Interviewer: What surface of the target does this binder cover?

Designer: A face of strands and loops, rich in arginine with a few hydrophobic patches, on a bacterial toxin of the RelE/ParE family. The 83-residue minibinder meets it mainly through its second and third helices. All structures and outcomes here are computed, and none is an experimental finding.

Interviewer: The target sequence is: MTYSVSIKQSAAKAIDKLPREDRLRIITAIDQLKINPIAGSVLKGEFSGLRRIRIGSYRVVYEVQEQKLVVLVVRIGHRREVYR

The starting binder, our first running best, is: MIERLRRILYRALRRVAPALTGRSRRRLERRIERVLREYRERAARGEDLEDYYIDAVFMMGHVIERTAARDRREARRRRGGHQ

The two are predicted to dock like this:
Amino acid sequence: MTYSVSIKQSAAKAIDKLPREDRLRIITAIDQLKINPIAGSVLKGEFSGLRRIRIGSYRVVYEVQEQKLVVLVVRIGHRREVYR
Amino acid sequence: MIERLRRILYRALRRVAPALTGRSRRRLERRIERVLREYRERAARGEDLEDYYIDAVFMMGHVIERTAARDRREARRRRGGHQ
């Protein structure tokens, strides 16, 4: 059973601004979610429906929409951003 | 460190507070307090807190913004339907 991937516009814009090497790694990791949408970690139920994968210093936050068979990528950010 | 996390999350909530219904604001406040409790519990267990801290900021940031966007749409629908 294979999910499709959808990327929220703001996340897609963030991907486009990344250095090429980082962008390719992140796109590859997002594509793998089609096969294994639960690969990302989930924190206890306060982030219900959200998961995250870590790619180096980047975090990709996504939702798994089981009824639609869609992985929706909602946010991508560098870890440095949380300290501002 | 827990006080920095609290400050960041409540700052994000305050930034969107005018757009929120009272119900949404209370729900988000309860969620923030649960995140802070989990942080404290992980600290008591001696767990690495850096990943939880980063994850909490990104994920709660998204939850807060999504809630505000939803509430803005609902407010517009109630007003704009009579124009």

Binder Asp51, in helix 3, forms salt bridges with target Arg54 and Arg59. Could p.Asp51Glu cost the binder some of its predicted grip?

Designer: No, the modelled grip stays about the same. Glutamate keeps both bridges and adds one to target Arg52, so this site seems to accept either acid. With no clear gain, the substitution is not kept.

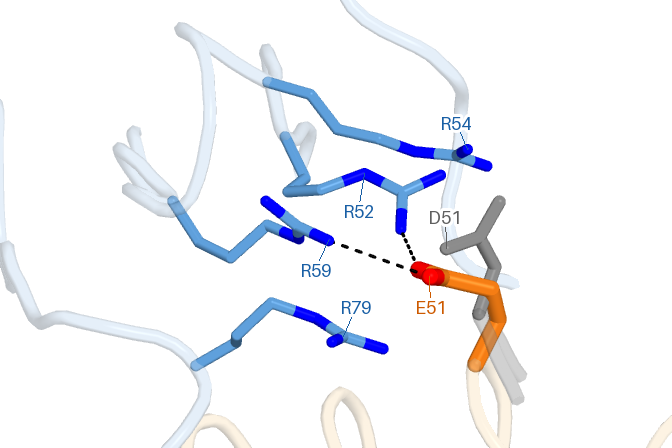
Binder p.Asp51Glu near target Arg52, Arg54, Arg59 and Arg79, with the old side chain gray, the new one orange and target residues blue. The close-ups each come from a single predicted structure, whose polar contacts are dashed; the text counts only contacts that most of the models share.

Interviewer: Binder Tyr52 rests against target Leu43, while binder Ala56 grazes Leu43 and Phe47. Does p.Tyr52Phe with p.Ala56Phe favour or disfavour predicted binding?

Designer: The pair disfavours it, and the mutant has no reliable placement. A ring at 56 may crowd the interface, but the lost tyrosine hydroxyl could also matter.

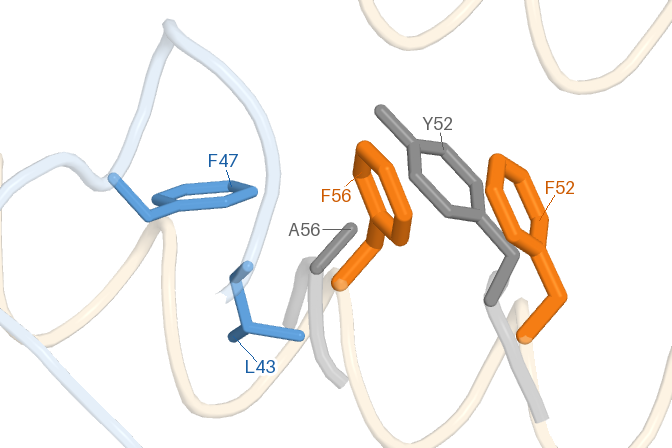
Binder p.Tyr52Phe and p.Ala56Phe beside target Leu43 and Phe47.

Interviewer: Binder Arg31, in helix 2, lies against target Glu46 and hydrogen-bonds to its backbone. Estimate the effect of p.Arg31Ala together with p.Asp51Arg, at the acid bridging target Arg54 and Arg59.

Designer: It likely impairs binding severely, leaving no trustworthy pose. Arginine at 51 would face like charges, and alanine cannot supply the side-chain hydrogen bond. Either could contribute.

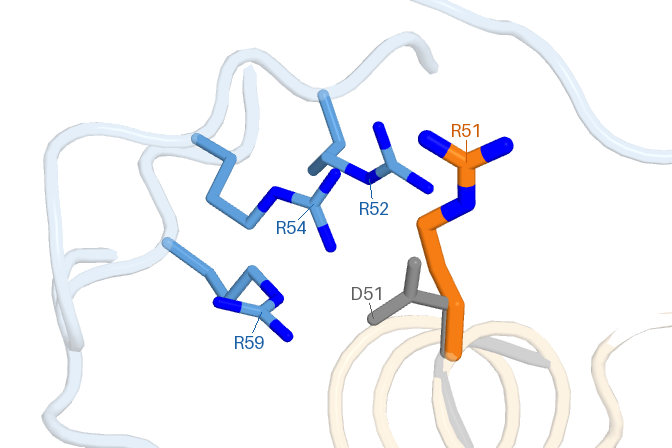
Binder p.Asp51Arg, overlaid on the earlier pose, near target Arg52, Arg54 and Arg59.

Interviewer: Binder Phe58 sits against target Arg59, Arg75, Gly77 and Val82, with a backbone hydrogen bond to Arg75. Is p.Phe58Arg a predicted improvement or a regression from the running best?

Designer: A large regression, with no dependable binding mode. The site probably needs a nonpolar ring, and a positive charge would sit badly between the target's arginines.

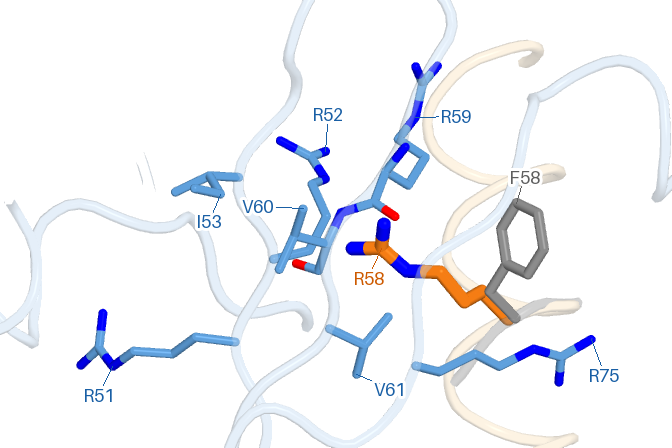
Binder p.Phe58Arg, overlaid on the earlier pose, with target residues including Arg59, Val61 and Arg75.

Interviewer: Binder Arg4, in helix 1, brushes target Tyr83. Binder Asp55 touches target Leu43 and pairs with Arg52 and Arg59. I need a design predicted to match the running best or beat it. Does p.Arg4Gln with p.Asp55Trp clear that bar?

Designer: No, it falls far short in the prediction, and its position on the target is uncertain. Replacing a doubly paired acid with a bulky ring is the likelier cause, though this mutant cannot separate the two substitutions.

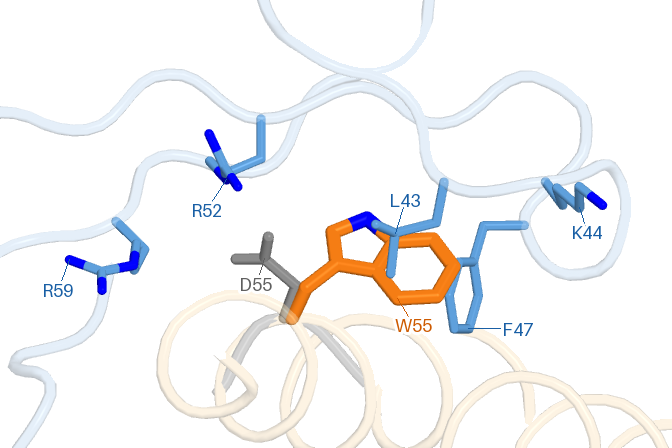
Binder p.Asp55Trp, overlaid on the earlier pose, near target Leu43, Arg52 and Arg59.

Interviewer: Back to binder Asp51 and its bridges to target Arg54 and Arg59. What's the verdict on p.Asp51Gln?

Designer: Unfavourable, with much weaker predicted binding and no settled pose. Glutamine is nearly the shape of the tolerated glutamate but is neutral, which points to charge as the requirement.

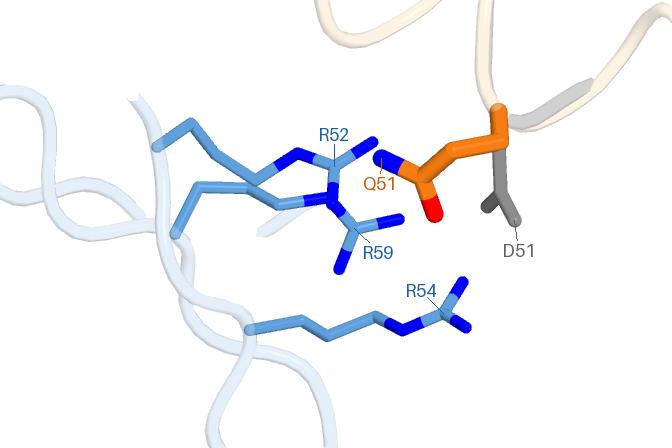
Binder p.Asp51Gln, overlaid on the earlier pose, near target Arg52, Arg54 and Arg59.

Interviewer: Could p.Asp51Ser, at that same arginine-paired position, loosen the modelled grip?

Designer: Yes, the modelled grip loosens sharply, and the complex is poorly defined. A small hydroxyl apparently cannot stand in for a carboxylate either.

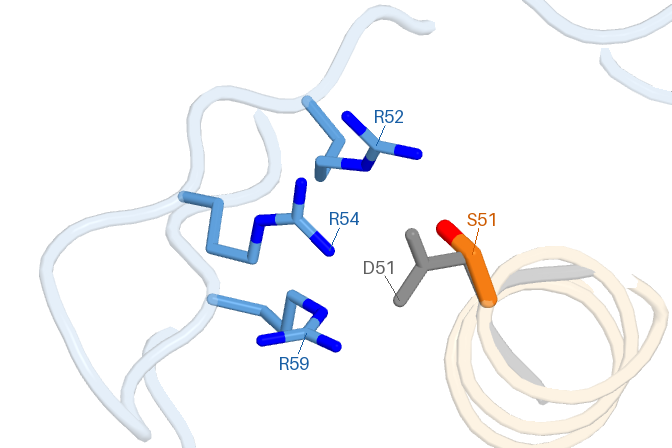
Binder p.Asp51Ser, overlaid on the earlier pose, near target Arg52, Arg54 and Arg59.

Interviewer: Now combine p.Asp51Gln with p.Tyr52Phe, changing that acid and the binder ring on target Leu43. Comment on whether this favours predicted binding.

Designer: It strongly disfavours it, again without a credible pose. Glutamine at 51 does comparable damage alone, so we learn only that phenylalanine at 52 does not rescue it.

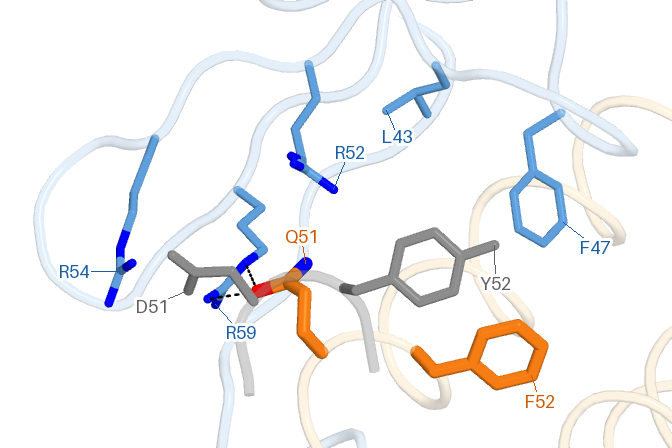
Binder p.Asp51Gln and p.Tyr52Phe near target Leu43, Phe47, Arg52, Arg54 and Arg59.

Interviewer: Consider binder Phe58, lying among target Arg59, Arg75, Gly77 and Val82. Estimate whether p.Phe58Tyr improves, impairs or maintains binding.

Designer: It likely impairs it, though less than arginine does, and the docking is unreliable. The ring survives, so the added hydroxyl presumably lacks room or a partner.

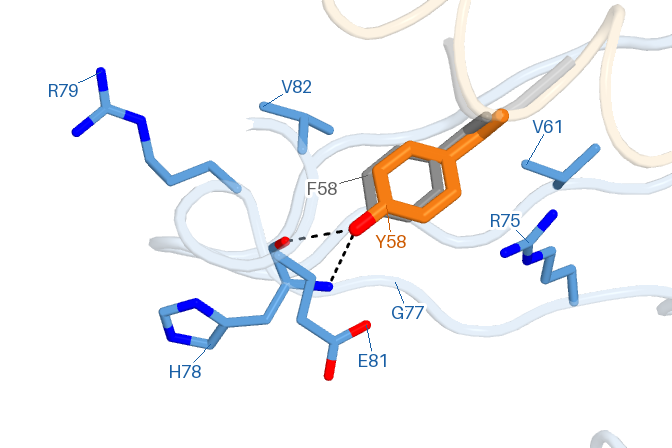
Binder p.Phe58Tyr with target residues including Val61, Arg75, Gly77 and Val82.

Interviewer: Binder His62 leans on target Leu50 and Val74. Is p.His62Trp a predicted step up or down from the running best?

Designer: Neither; it is modelled about on par and is not kept. Tryptophan retains Val74 and trades Leu50 for Lys8 and Arg75. Meanwhile, binder Phe58 loses its packing on target Arg75, and binder Met59 loses target Leu43, so gains and losses may cancel.

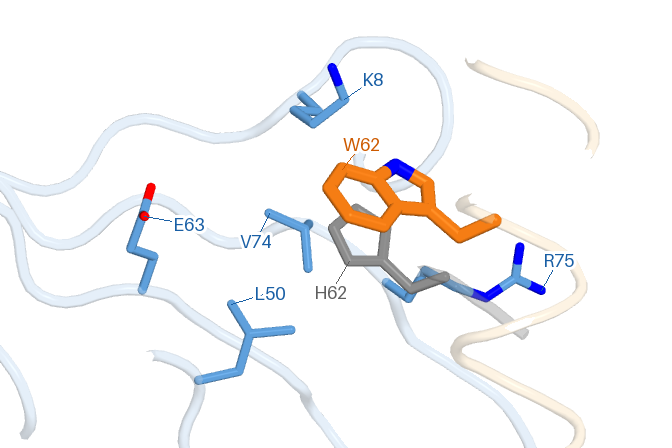
Binder p.His62Trp near target Lys8, Leu50, Val74 and Arg75.

Interviewer: Binder Glu50 makes a salt bridge with target Arg79. Is p.Glu50Asn expected to be at least as good as the running best?

Designer: No, it is expected to fall well short, and no clear pose emerges. Asparagine is shorter and uncharged, so it probably leaves Arg79 without an acidic partner.

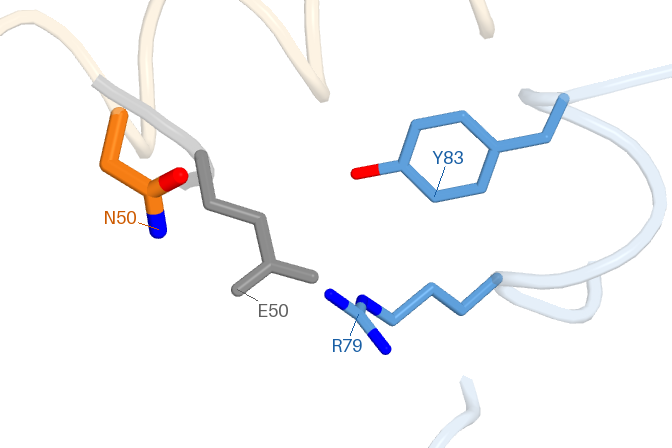
Binder p.Glu50Asn near target Arg79 and Tyr83.

Interviewer: Binder Ala56 makes only glancing contact with target Leu43 and Phe47. What's the verdict on p.Ala56Glu?

Designer: Very unfavourable for predicted binding, with the placement in doubt. Although the target is rich in positive charge, this spot is hydrophobic, and a carboxylate would likely shed water here without finding a partner.

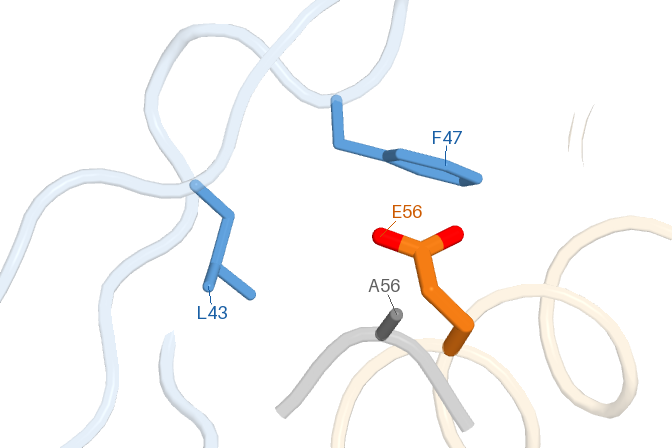
Binder p.Ala56Glu beside target Leu43 and Phe47.

Interviewer: Binder Asp55 lies against target Leu43 and bridges Arg52 and Arg59. Could p.Asp55Glu cost some predicted grip?

Designer: Yes, the predicted grip loosens and the pose becomes uncertain. The charge is unchanged, so one extra methylene probably misplaces the carboxylate. Position 55 looks stricter about length than 51.

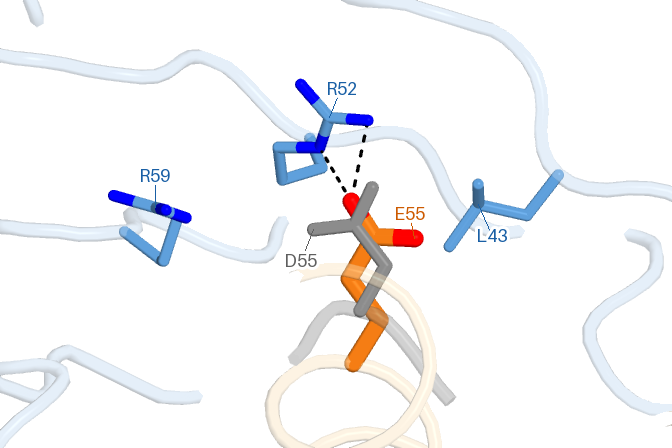
Binder p.Asp55Glu near target Leu43, Arg52 and Arg59.

Interviewer: Binder Ile54 nestles against target Arg59, Arg79 and Val82. Does p.Ile54Asp favour or disfavour binding in the model?

Designer: It favours modelled binding and becomes the running best. Aspartate forms salt bridges with Arg59 and Arg79 and a hydrogen bond to target Tyr83. An acid plausibly suits those arginines better than a hydrocarbon does.

The pose also shifts. Binder Glu50 gives up its bridge to Arg79, and binder Asp51 its bridge to Arg59, while binder Arg15 and Glu38 gain hydrogen bonds to the target backbone.

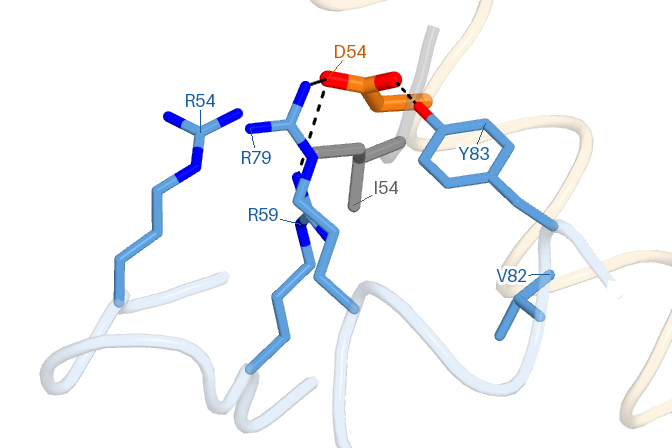
Binder p.Ile54Asp near target Arg54, Arg59, Arg79, Val82 and Tyr83.

Interviewer: In that design, binder Glu38 touches target Gly45 and hydrogen-bonds to the backbone of Glu46, while binder Val57 contacts target Val82 and Tyr83. Estimate the effect of p.Glu38Ala with p.Val57Leu.

Designer: The pair likely impairs binding, so it is dropped. Alanine makes no lasting target contact, and leucine keeps only Tyr83. Both positions lose something, and either loss might be responsible.

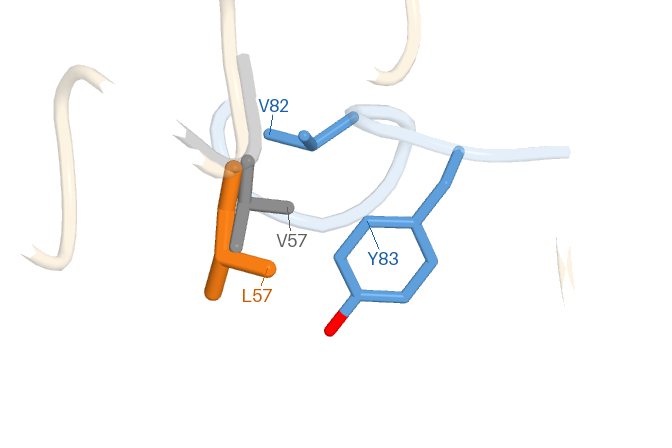
Binder p.Val57Leu beside target Val82 and Tyr83.

Interviewer: Binder Gly61 has no consistent target contact, and binder Arg66 just skims target Ser10. Is p.Gly61Glu with p.Arg66Met a predicted improvement or a regression?

Designer: A predicted improvement, and both substitutions join the running best. Glutamate reaches target Arg80 and methionine settles against Ser10, though binder Arg15 loses its hydrogen bond to the target backbone. Both make the binder less positive against a basic surface, and replacing glycine may steady the helix. I cannot credit either alone.

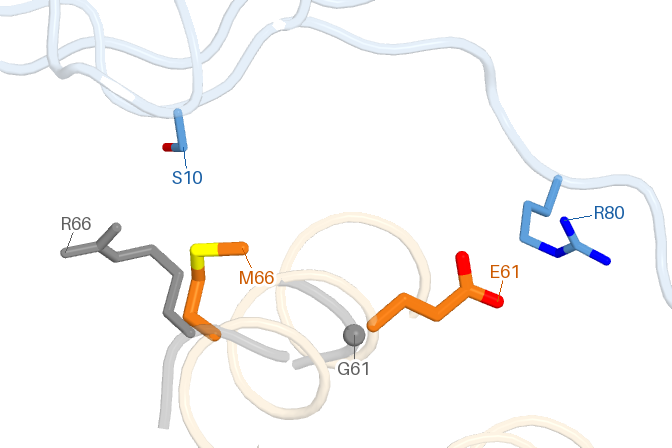
Binder p.Gly61Glu and p.Arg66Met with target Arg80 and Ser10.

Interviewer: Binder Ala56 now lightly touches target Phe47 only. Does p.Ala56Thr at least match the running best in predicted binding?

Designer: Yes, it is predicted to surpass it, and it is carried forward. Threonine still only grazes Phe47, so its own contacts do not explain the gain. Elsewhere, binder Asp51 gains a bridge to target Arg52, and binder Val63 meets Phe47. A small neutral side chain may adjust the seating without the bulk of phenylalanine or the charge of glutamate.

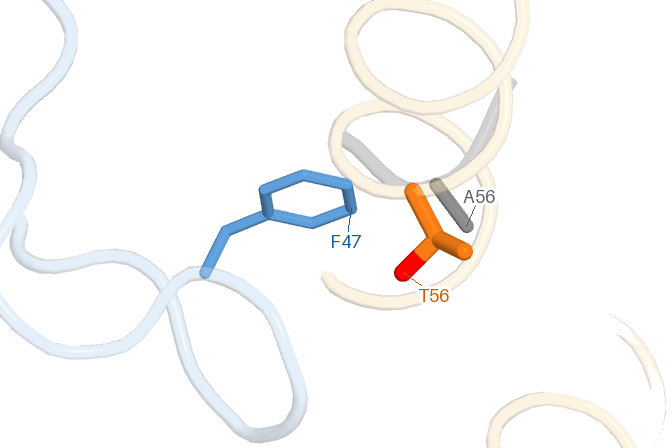
Binder p.Ala56Thr beside target Phe47.

Interviewer: Binder Leu5 has no regular contact with the target, and binder Val63 rests on target Phe47. What's the verdict on p.Leu5Ile with p.Val63Gln?

Designer: Unfavourable, with weaker predicted binding, so neither is kept. Isoleucine likewise makes no steady contact, glutamine still touches Phe47, and binder Arg34 loses its packing on target Glu46. A polar amide may suit the ring less than valine does, but isoleucine could also disturb the binder's own fold.

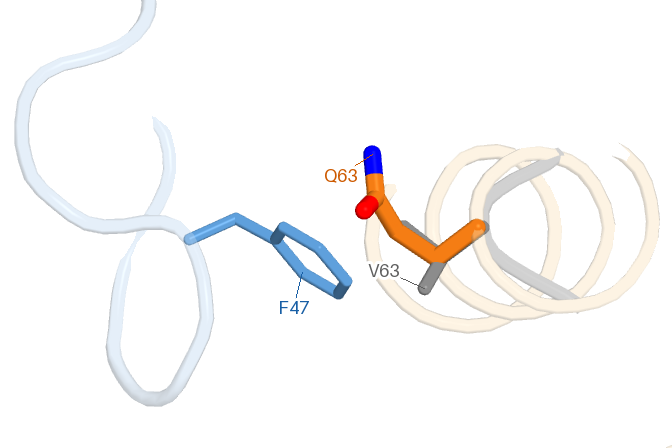
Binder p.Val63Gln beside target Phe47.

Interviewer: Which design comes out best overall?

Designer: The one carrying p.Ile54Asp, p.Ala56Thr, p.Gly61Glu and p.Arg66Met. It is predicted to bind far better than the start, with a confidently modelled interface.

Its sequence is: MIERLRRILYRALRRVAPALTGRSRRRLERRIERVLREYRERAARGEDLEDYYDDTVFMMEHVIEMTAARDRREARRRRGGHQ

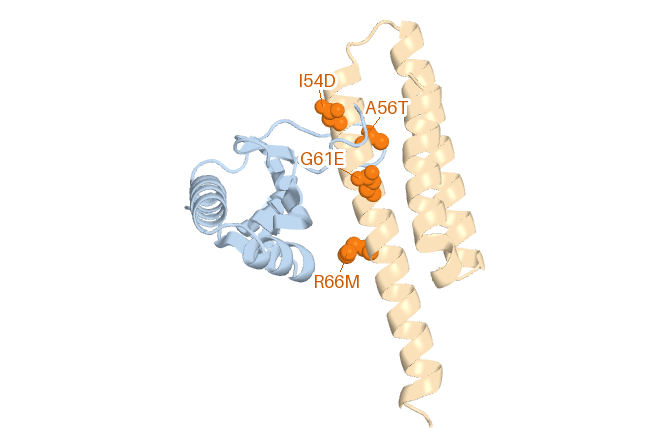
The whole final complex, with the target pale blue, the binder pale orange and side chains that differ from the start as orange spheres.

Interviewer: So what does this target want from a binder?

Designer: The predictions favour acids on helix 3, aimed at the target's arginines. In the final model, binder Asp51 pairs with target Arg52 and Arg54, Asp54 with Arg79, Asp55 with Arg52 and Arg59, and Glu61 with Arg80. Either acid serves at 51 in the starting design, whereas 55 prefers aspartate. Glu50 also matters in the starting pose.

Beside those charges, they favour phenylalanine at binder position 58, against target Arg59, Val61, Arg75 and Gly77, and a small neutral residue such as threonine at 56. Nonpolar binder Met59, Met60 and Val63 cover target Phe47, and binder Arg31 and Arg34 pair with target Glu46, though none of these is tested alone.

The predictions argue against removing the charge at 51, enlarging 55, putting a hydroxyl or positive charge at 58, or placing an acid at 56, where the target is hydrophobic.